Tuning a minibinder against an Acinetobacter McjB domain protein

The target is an Acinetobacter protein containing a microcin J25-processing protein McjB C-terminal domain. Its binding site is mostly helical, with nonpolar side chains set among charged ones, many of them acidic.

The target sequence is: MEFSKFNSIENLAKSVLCCLENELKNFVFSCHKHFPRDCCDIASGLLFRVLSNEGYTGFNLIKGTDAEDDSHVWIENDRYVIDLTAHQFNNFNEPMILINKENYPLNKTPYFTIIEITDINDWSYFDILAVEFFDIFYCKYFIKSH

The starting binder, 63 residues long, meets the site with two helices: SPEEEFEELRAELQELLKKAYKVMGEMEENGPTSELEKELNELRKQLKEVEKQMIEKIREAQQ

This is the structural model for those sequences.
Amino acid sequence: MEFSKFNSIENLAKSVLCCLENELKNFVFSCHKHFPRDCCDIASGLLFRVLSNEGYTGFNLIKGTDAEDDSHVWIENDRYVIDLTAHQFNNFNEPMILINKENYPLNKTPYFTIIEITDINDWSYFDILAVEFFDIFYCKYFIKSH
Amino acid sequence: SPEEEFEELRAELQELLKKAYKVMGEMEENGPTSELEKELNELRKQLKEVEKQMIEKIREAQQ
């Protein structure tokens, strides 16, 4: 991946993260009010859509499942992982943005070893909940490149 | 003006979201019906179209 493309994707991911950190508390959807899906679904799905809107292709939405049938969602391309909610787990204190796929810890023992590509079109109500995010994101957090 | 057009799209988006959340709330409280599902699907189509237009306006402003 070209250095300039790496920086652009990194900046978009940081902007999505910033929007989630500051605005998620104000959204109608929240983990305890809505859906059987957790915040990793929403965060990864929203980032995937923003990257797609901006022409960055090659990322997939990944769902990992553990032996207890708990799941986690992130995005990855052929080389890198982006996981905006990795710090929800005790051993991690920050999100992971463009981590080399070989070094990503959450798709390995003891975490989420059963791996599949997931499709946000299968996620109930995601399309409606995402619209609220995009209104705020594109108005306040999206930074035009020069 | 492009700014007035964008704000009209935002107003339409907010109105559609309000209607969608009301339908979703009725489905959660009283269970889905074919009428509520049809209404929600129509709102989905309208939301997607407005979202698309808003993103296009943002990209035009970046030129």
């Amino acid at each position: 991946m070209e250095f300039s493309k790496f920086n652009s994707i990194e900046n978009l991911a940081k902007s999505v993260l910033c929007c989630l950190e500051n605005e998620l508390k104000n959204f109608v959807f929240s983990c305890h009010k809505h859906f059987p899906r957790d915040c990793c679904d929403i965060a990864s799905g929203l980032l995937f859509r923003v990257l797609s809107n901006e022409g960055y292709t090659g990322f997939n939405l990944i769902k990992g499942t553990d032996a207890e049938d708990d799941s986690h969602v992130w995005i990855e391309n052929d080389r890198y992982v982006i996981d905006l909610t990795a710090h929800q787990f005790n051993n991690f204190n920050e999100p992971m943005i463009l981590i080399n796929k070989e070094n990503y810890p959450l798709n390995k023992t003891p975490y989420f070893t059963i791996i599949e590509i997931t499709d946000i079109n299968d996620w109930s109500y995601f399309d409606i909940l995402a619209v609220e995010f995009f209104d705020i994101f594109y108005c306040k957090y999206f930074i035009k490149s020069h | 003006s492009p700014e007035e057009e964008f704000e009209e799209l935002r107003a339409e988006l907010q109105e559609l979201l309000k209607k969608a959340y009301k339908v979703m709330g009725e489905m959660e409280e009283n269970g889905p019906t074919s009428e509520l599902e049809k209404e929600l699907n129509e709102l989905r189509k309208q939301l997607k179209e407005v979202e698309k237009q808003m993103i296009e306006k943002i990209r035009e402003a970046q030129q």

All structures and outcomes here come from computational predictions of the interface, not from measurements.

What happens with R to M at position 44? In the binder's second helix, R44 lies against the target's D127 and I128, forming a salt bridge with D127. The mutant ranks far worse and cannot be placed reliably on the target. Methionine is long but uncharged, so the missing salt bridge is a likely cause.

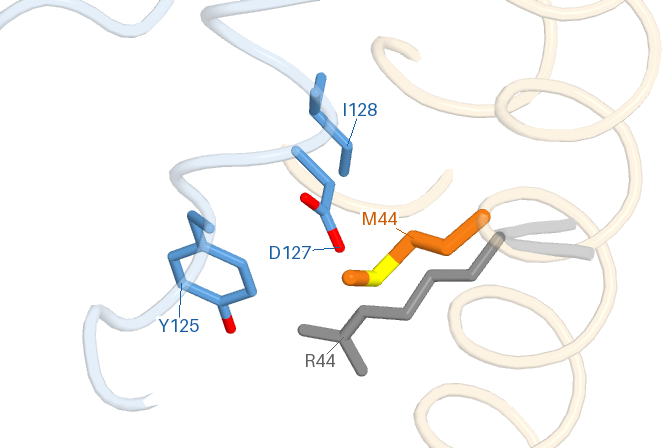
R to M at position 44, with the old side chain gray, the new one orange, and target residues Y125, D127 and I128 blue. Only one of the repeated predictions is pictured each time, with dashes for its possible hydrogen bonds; the text counts only contacts that most of the models share.

How does A to V at position 20 fare with R to Y at position 59? A20, in the binder's first helix, touches target I128. R59, in the second, forms a salt bridge with target E54 and a hydrogen bond to the backbone of target N53. The pair gives a far poorer predicted binder, with no dependable complex. Valine may crowd its neighbor, and tyrosine gives up the charge, but their effects cannot be separated here.

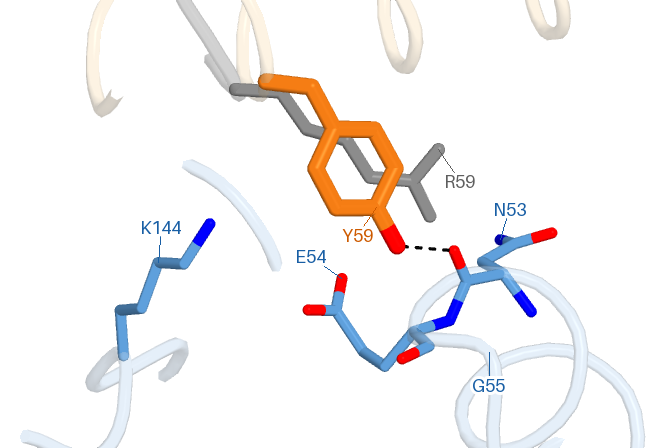
R to Y at position 59, near target N53, E54 and K144.

What about R to H at position 44 with A to L at position 61? Binder R44 pairs with target D127, while the backbone of A61, near the binder's end, hydrogen-bonds to target K144. This mutant ranks far worse, and its placement is uncertain. Short and mostly neutral, histidine probably cannot replace the salt bridge, though the leucine may also contribute.

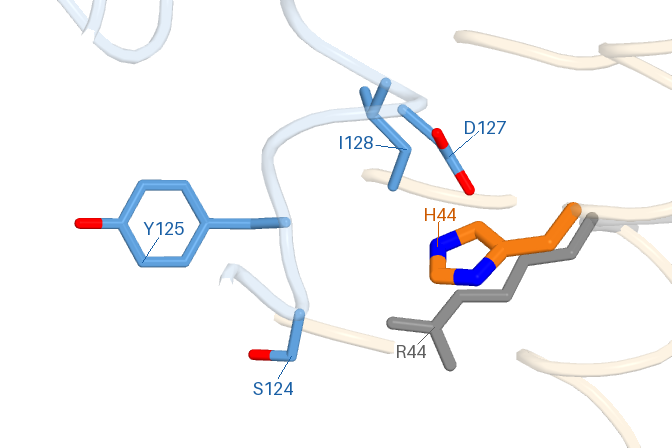
R to H at position 44, beside target Y125, D127 and I128.

What follows from E to M at position 51 and M to K at position 54? In the binder's second helix, E51 pairs with target R49 and touches F134, while M54 only grazes target D135. The ranking stays about the same, and neither mutation is kept. M51 rests on target F134 and D135, K54 forms a salt bridge with D135, and binder R10 leaves target C139. Gains and losses may roughly cancel.

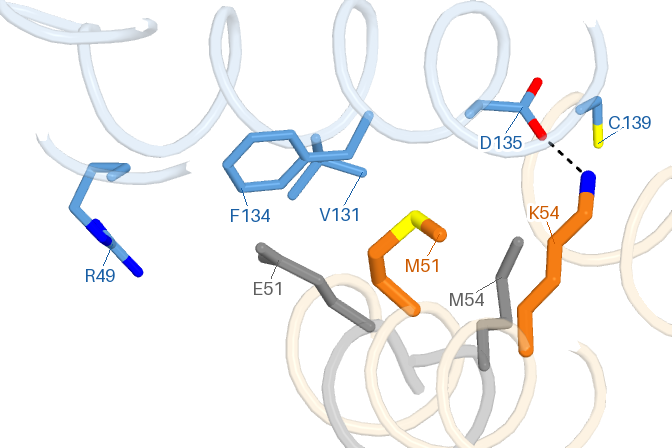
E to M at position 51 and M to K at position 54, with target R49, F134 and D135.

How does Y to E at position 21 compare? The binder's first-helix tyrosine covers target V28 and I128 and hydrogen-bonds to E132. The mutant ranks worse, and no reliable binding arrangement emerges. Glutamate removes the ring and brings a negative charge near E132, both plausible costs.

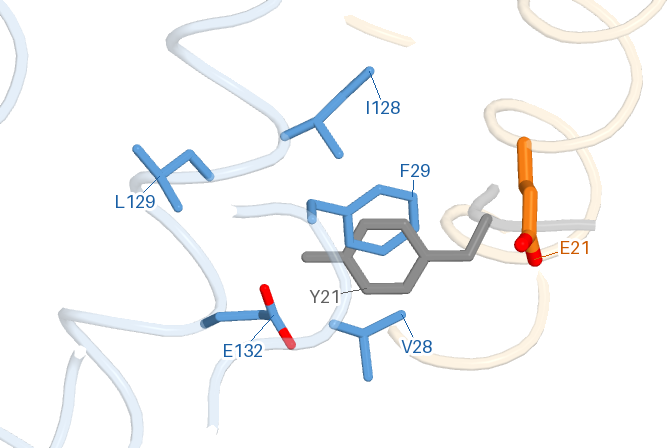
Y to E at position 21, among target V28, F29, I128 and E132.

What does M to K at position 54 do alone? The binder's methionine makes only glancing contact with target D135. The mutant ranks about level with the starting design, which stays in place. K54 again forms a salt bridge with D135, perhaps adding little because binder R10 already pairs with that aspartate.

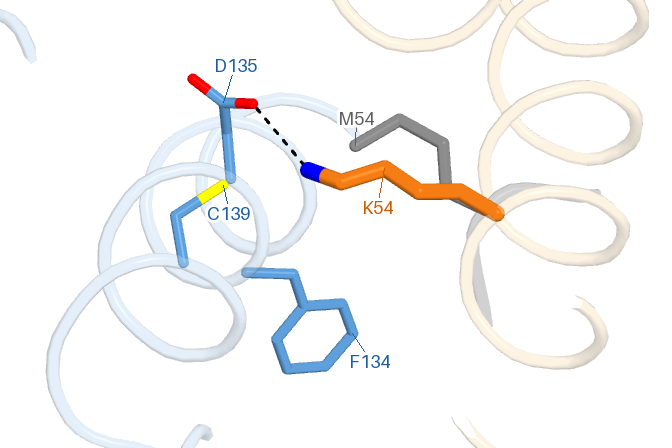
M to K at position 54, near target F134, D135 and C139.

And R to A at position 59? The binder's arginine holds target E54 and the backbone of N53. The result is a poorer predicted binder. Alanine makes no lasting contact, and binder R10, Q14 and E51 lose their links to target C139, D135 and R49, respectively. This suggests that R59 helps position the wider interface.

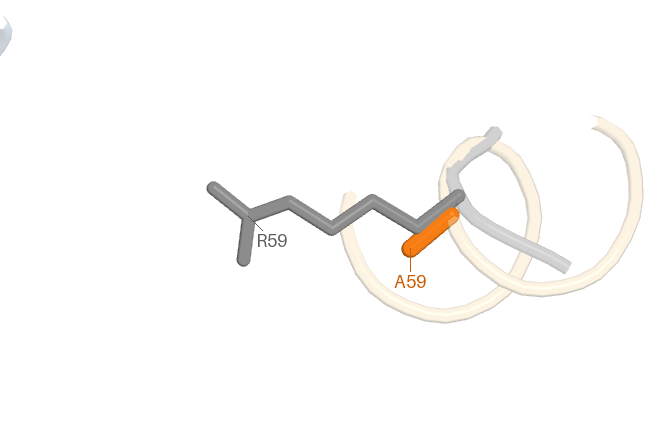
R to A at position 59, with the old binder laid onto the new pose and no target residue close enough to draw.

What comes of F to W at position 6 plus A to E at position 20? On the binder's first helix, F6 touches target C139 and A20 touches target I128. The mutant ranks far worse, with no trustworthy pose. Tryptophan may be too bulky, or glutamate may sit poorly against nonpolar I128.

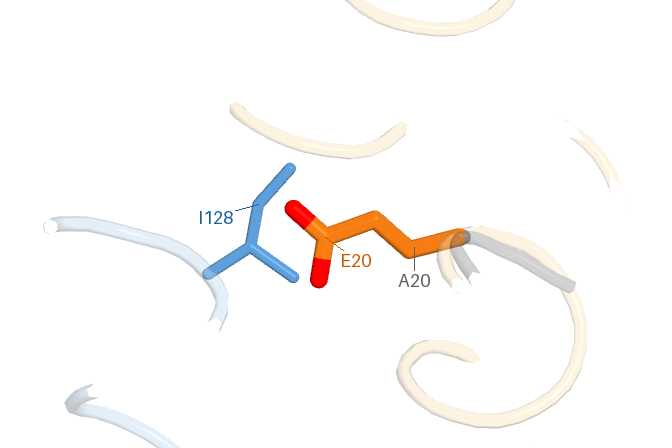
A to E at position 20 beside target I128, with the mutant laid onto the earlier design's pose.

How does the binder respond to I to V at position 58? This second-helix isoleucine rests against target Y138 and F142. The ranking hardly changes, and the mutation is not kept. Valine reaches both rings, which probably explains the tolerance, and binder E51 gains contact with target V131.

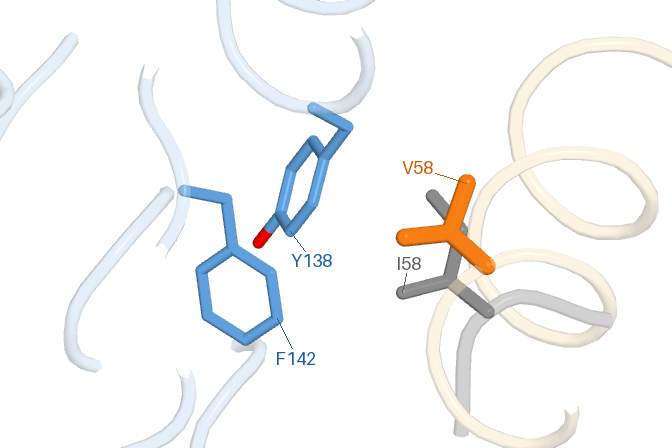
I to V at position 58, against target Y138 and F142.

What about I to M at position 55? A helical turn earlier, binder I55 also rests on target Y138. This mutant ranks far better and becomes the best design so far. Methionine touches the same tyrosine, while binder L47 loses target V131 and binder E51 loses its salt bridge to target R49. The contacts do not explain the gain, though a flexible, unbranched chain may fit the ring more closely.

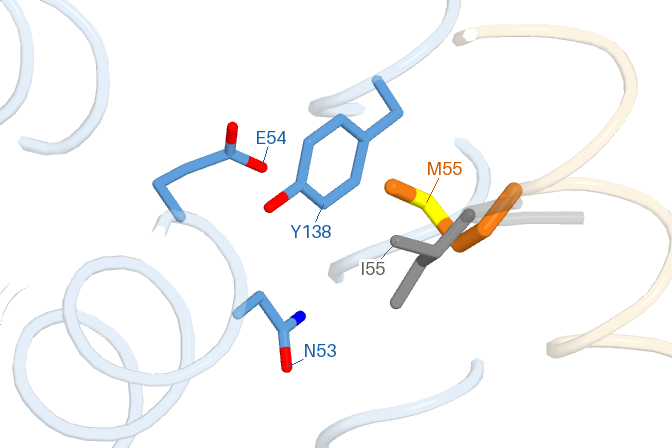
I to M at position 55, with target N53, E54 and Y138.

With M55 in place, what do L to I at position 13 and A to S at position 20 do? In the binder's first helix, L13 lies against target V131 and D135, and A20 against I128. Together the mutations give a far better predicted binder, and both are carried forward in the best design so far. I13 only brushes its partners, while S20 still meets I128. Binder L47 and E51 now touch V131, E51 recovers its bridge to target R49, and binder M24 loses contact with target F29. The helices may settle more favorably, but neither mutation can be credited alone.

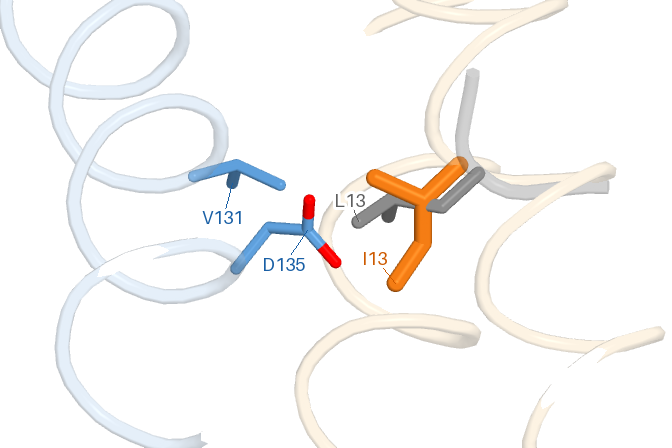
L to I at position 13, near target V131 and D135.

How does L to W at position 17 fare? This leucine, midway along the binder's first helix, sits against target V131 and E132. The mutant ranks far worse than the best design so far and finds no convincing pose. The large ring probably lacks room at the center of the interface.

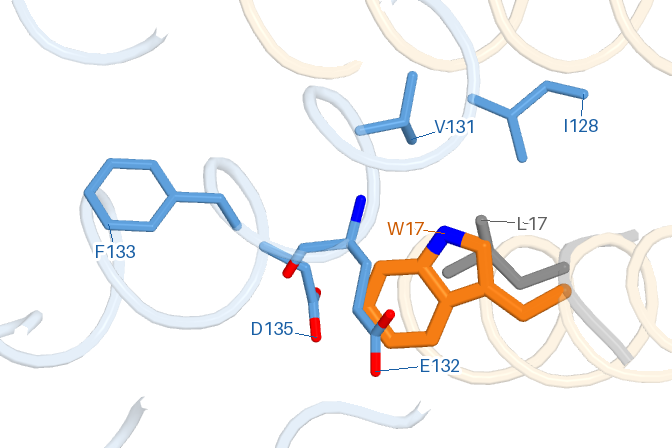
L to W at position 17 near target V131 and E132, with the mutant laid onto the earlier design's pose.

What happens with F to Y at position 6 and Y to R at position 21? Binder F6 touches target C139, while Y21 now covers target V28, F29, I128 and E132, hydrogen-bonding to the last. The outcome is a far poorer predicted binder. Y6 keeps C139 and adds a hydrogen bond to target D135, but R21 retains only V28 and F29. Among other shifts, binder Q14 loses D135 and binder L17 loses target V131. Losing Y21 is a plausible cause, consistent with the earlier glutamate mutant, although Y6 may share responsibility.

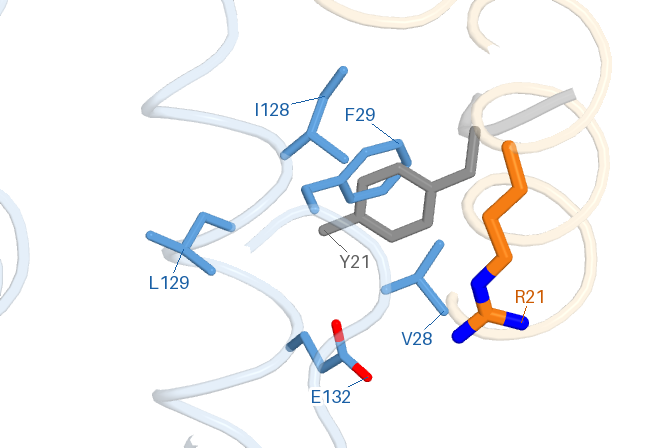
Y to R at position 21, among target V28, F29, I128 and E132.

What of R to Y at position 44 with A to L at position 61? Binder R44 bridges to target D127 and touches I128, while binder A61 now has no steady partner. The pair ranks far worse. Y44 keeps I128 and hydrogen-bonds to the backbone of target S124, and L61 finds no partner. Binder K48 takes over the D127 salt bridge, but binder L40 loses target Y125 and I128. A bridge from elsewhere apparently does not replace arginine's combination of charge and fit, though the leucine's effect is not isolated.

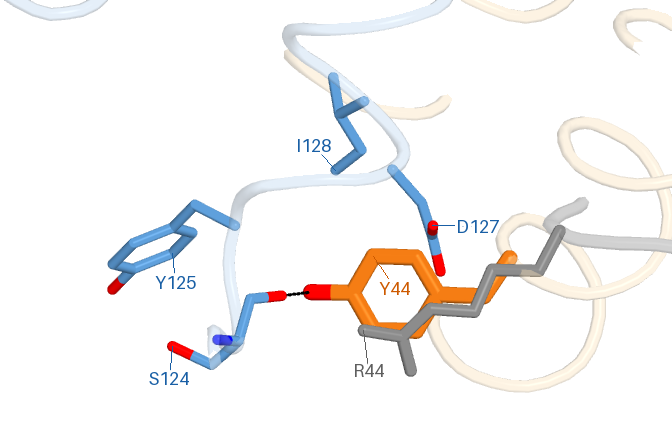
R to Y at position 44, beside target S124, Y125, D127 and I128.

How do Q to R at position 14 and L to M at position 40 compare? The binder's first-helix Q14 hydrogen-bonds to target D135, and its second-helix L40 lies on target Y125 and I128. This mutant ranks far worse. R14 has no stable contact, M40 keeps only I128, and binder R44 shifts its packing from target D127 and I128 to S124. Either mutation could be unsettling the interface.

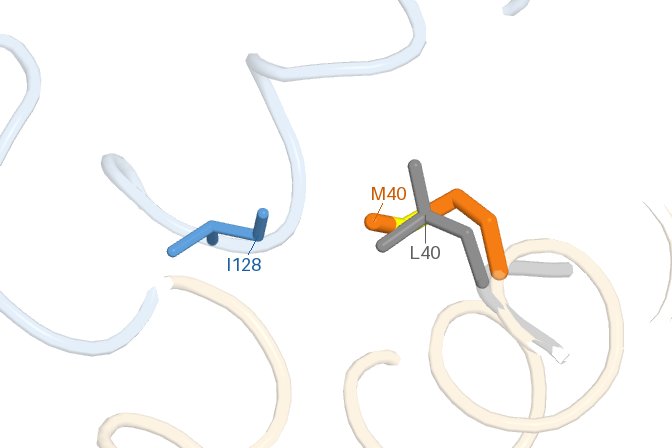
L to M at position 40 near target I128, with the old binder laid onto the new pose.

What results from L to R at position 47 with R to H at position 59? In the binder's second helix, L47 covers target I128 and V131, and R59 holds target N53 and E54. The mutant is a far poorer predicted binder whose position on the target is unresolved. Burying a charge on a nonpolar patch and losing the E54 salt bridge are both likely costs.

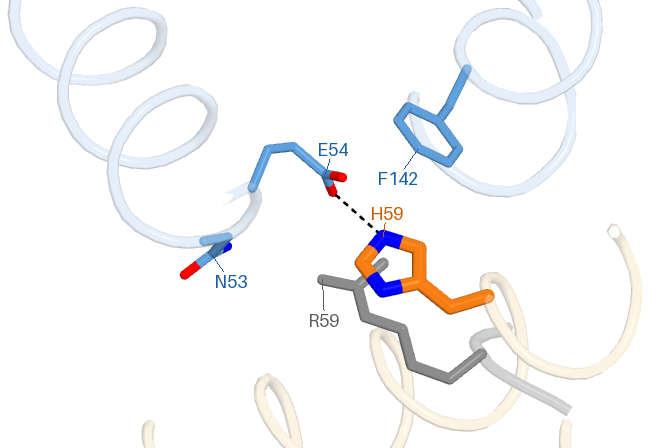
R to H at position 59, near target N53, E54 and F142.

The best design overall ranks far better than the start and has a confidently predicted interface. It carries L to I at position 13, A to S at position 20 and I to M at position 55.

Its sequence is: SPEEEFEELRAEIQELLKKSYKVMGEMEENGPTSELEKELNELRKQLKEVEKQMMEKIREAQQ

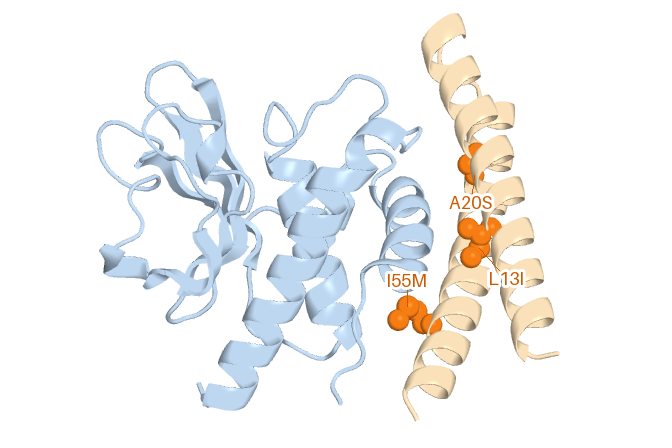
The final complex, with the target pale blue, the binder pale orange and the side chains that differ from the start as orange spheres.

For this target, the predictions favor a nonpolar core of moderate bulk with well-placed positive charges at either end. Binder L17, M24, L40 and L47 cover the patch around target Y125, I128 and V131. Binder R44 and R59 pair with target D127 and E54, and every mutant lacking either arginine ranks worse. Binder Y21 supplies both a ring for packing and a hydrogen bond to target E132, while binder R10 and Q14 give target D135 polar partners.

The predictions also favor methionine at binder position 55, against target Y138, and the combination of I13 with a small S20. Binder position 58 tolerates valine, and an extra salt bridge from position 54 brings no clear gain. They disfavor a bulky ring at position 17 and a charged replacement for Y21. Larger residues at position 20 and a charge at position 47 also look worth avoiding, though that evidence comes only from paired mutations.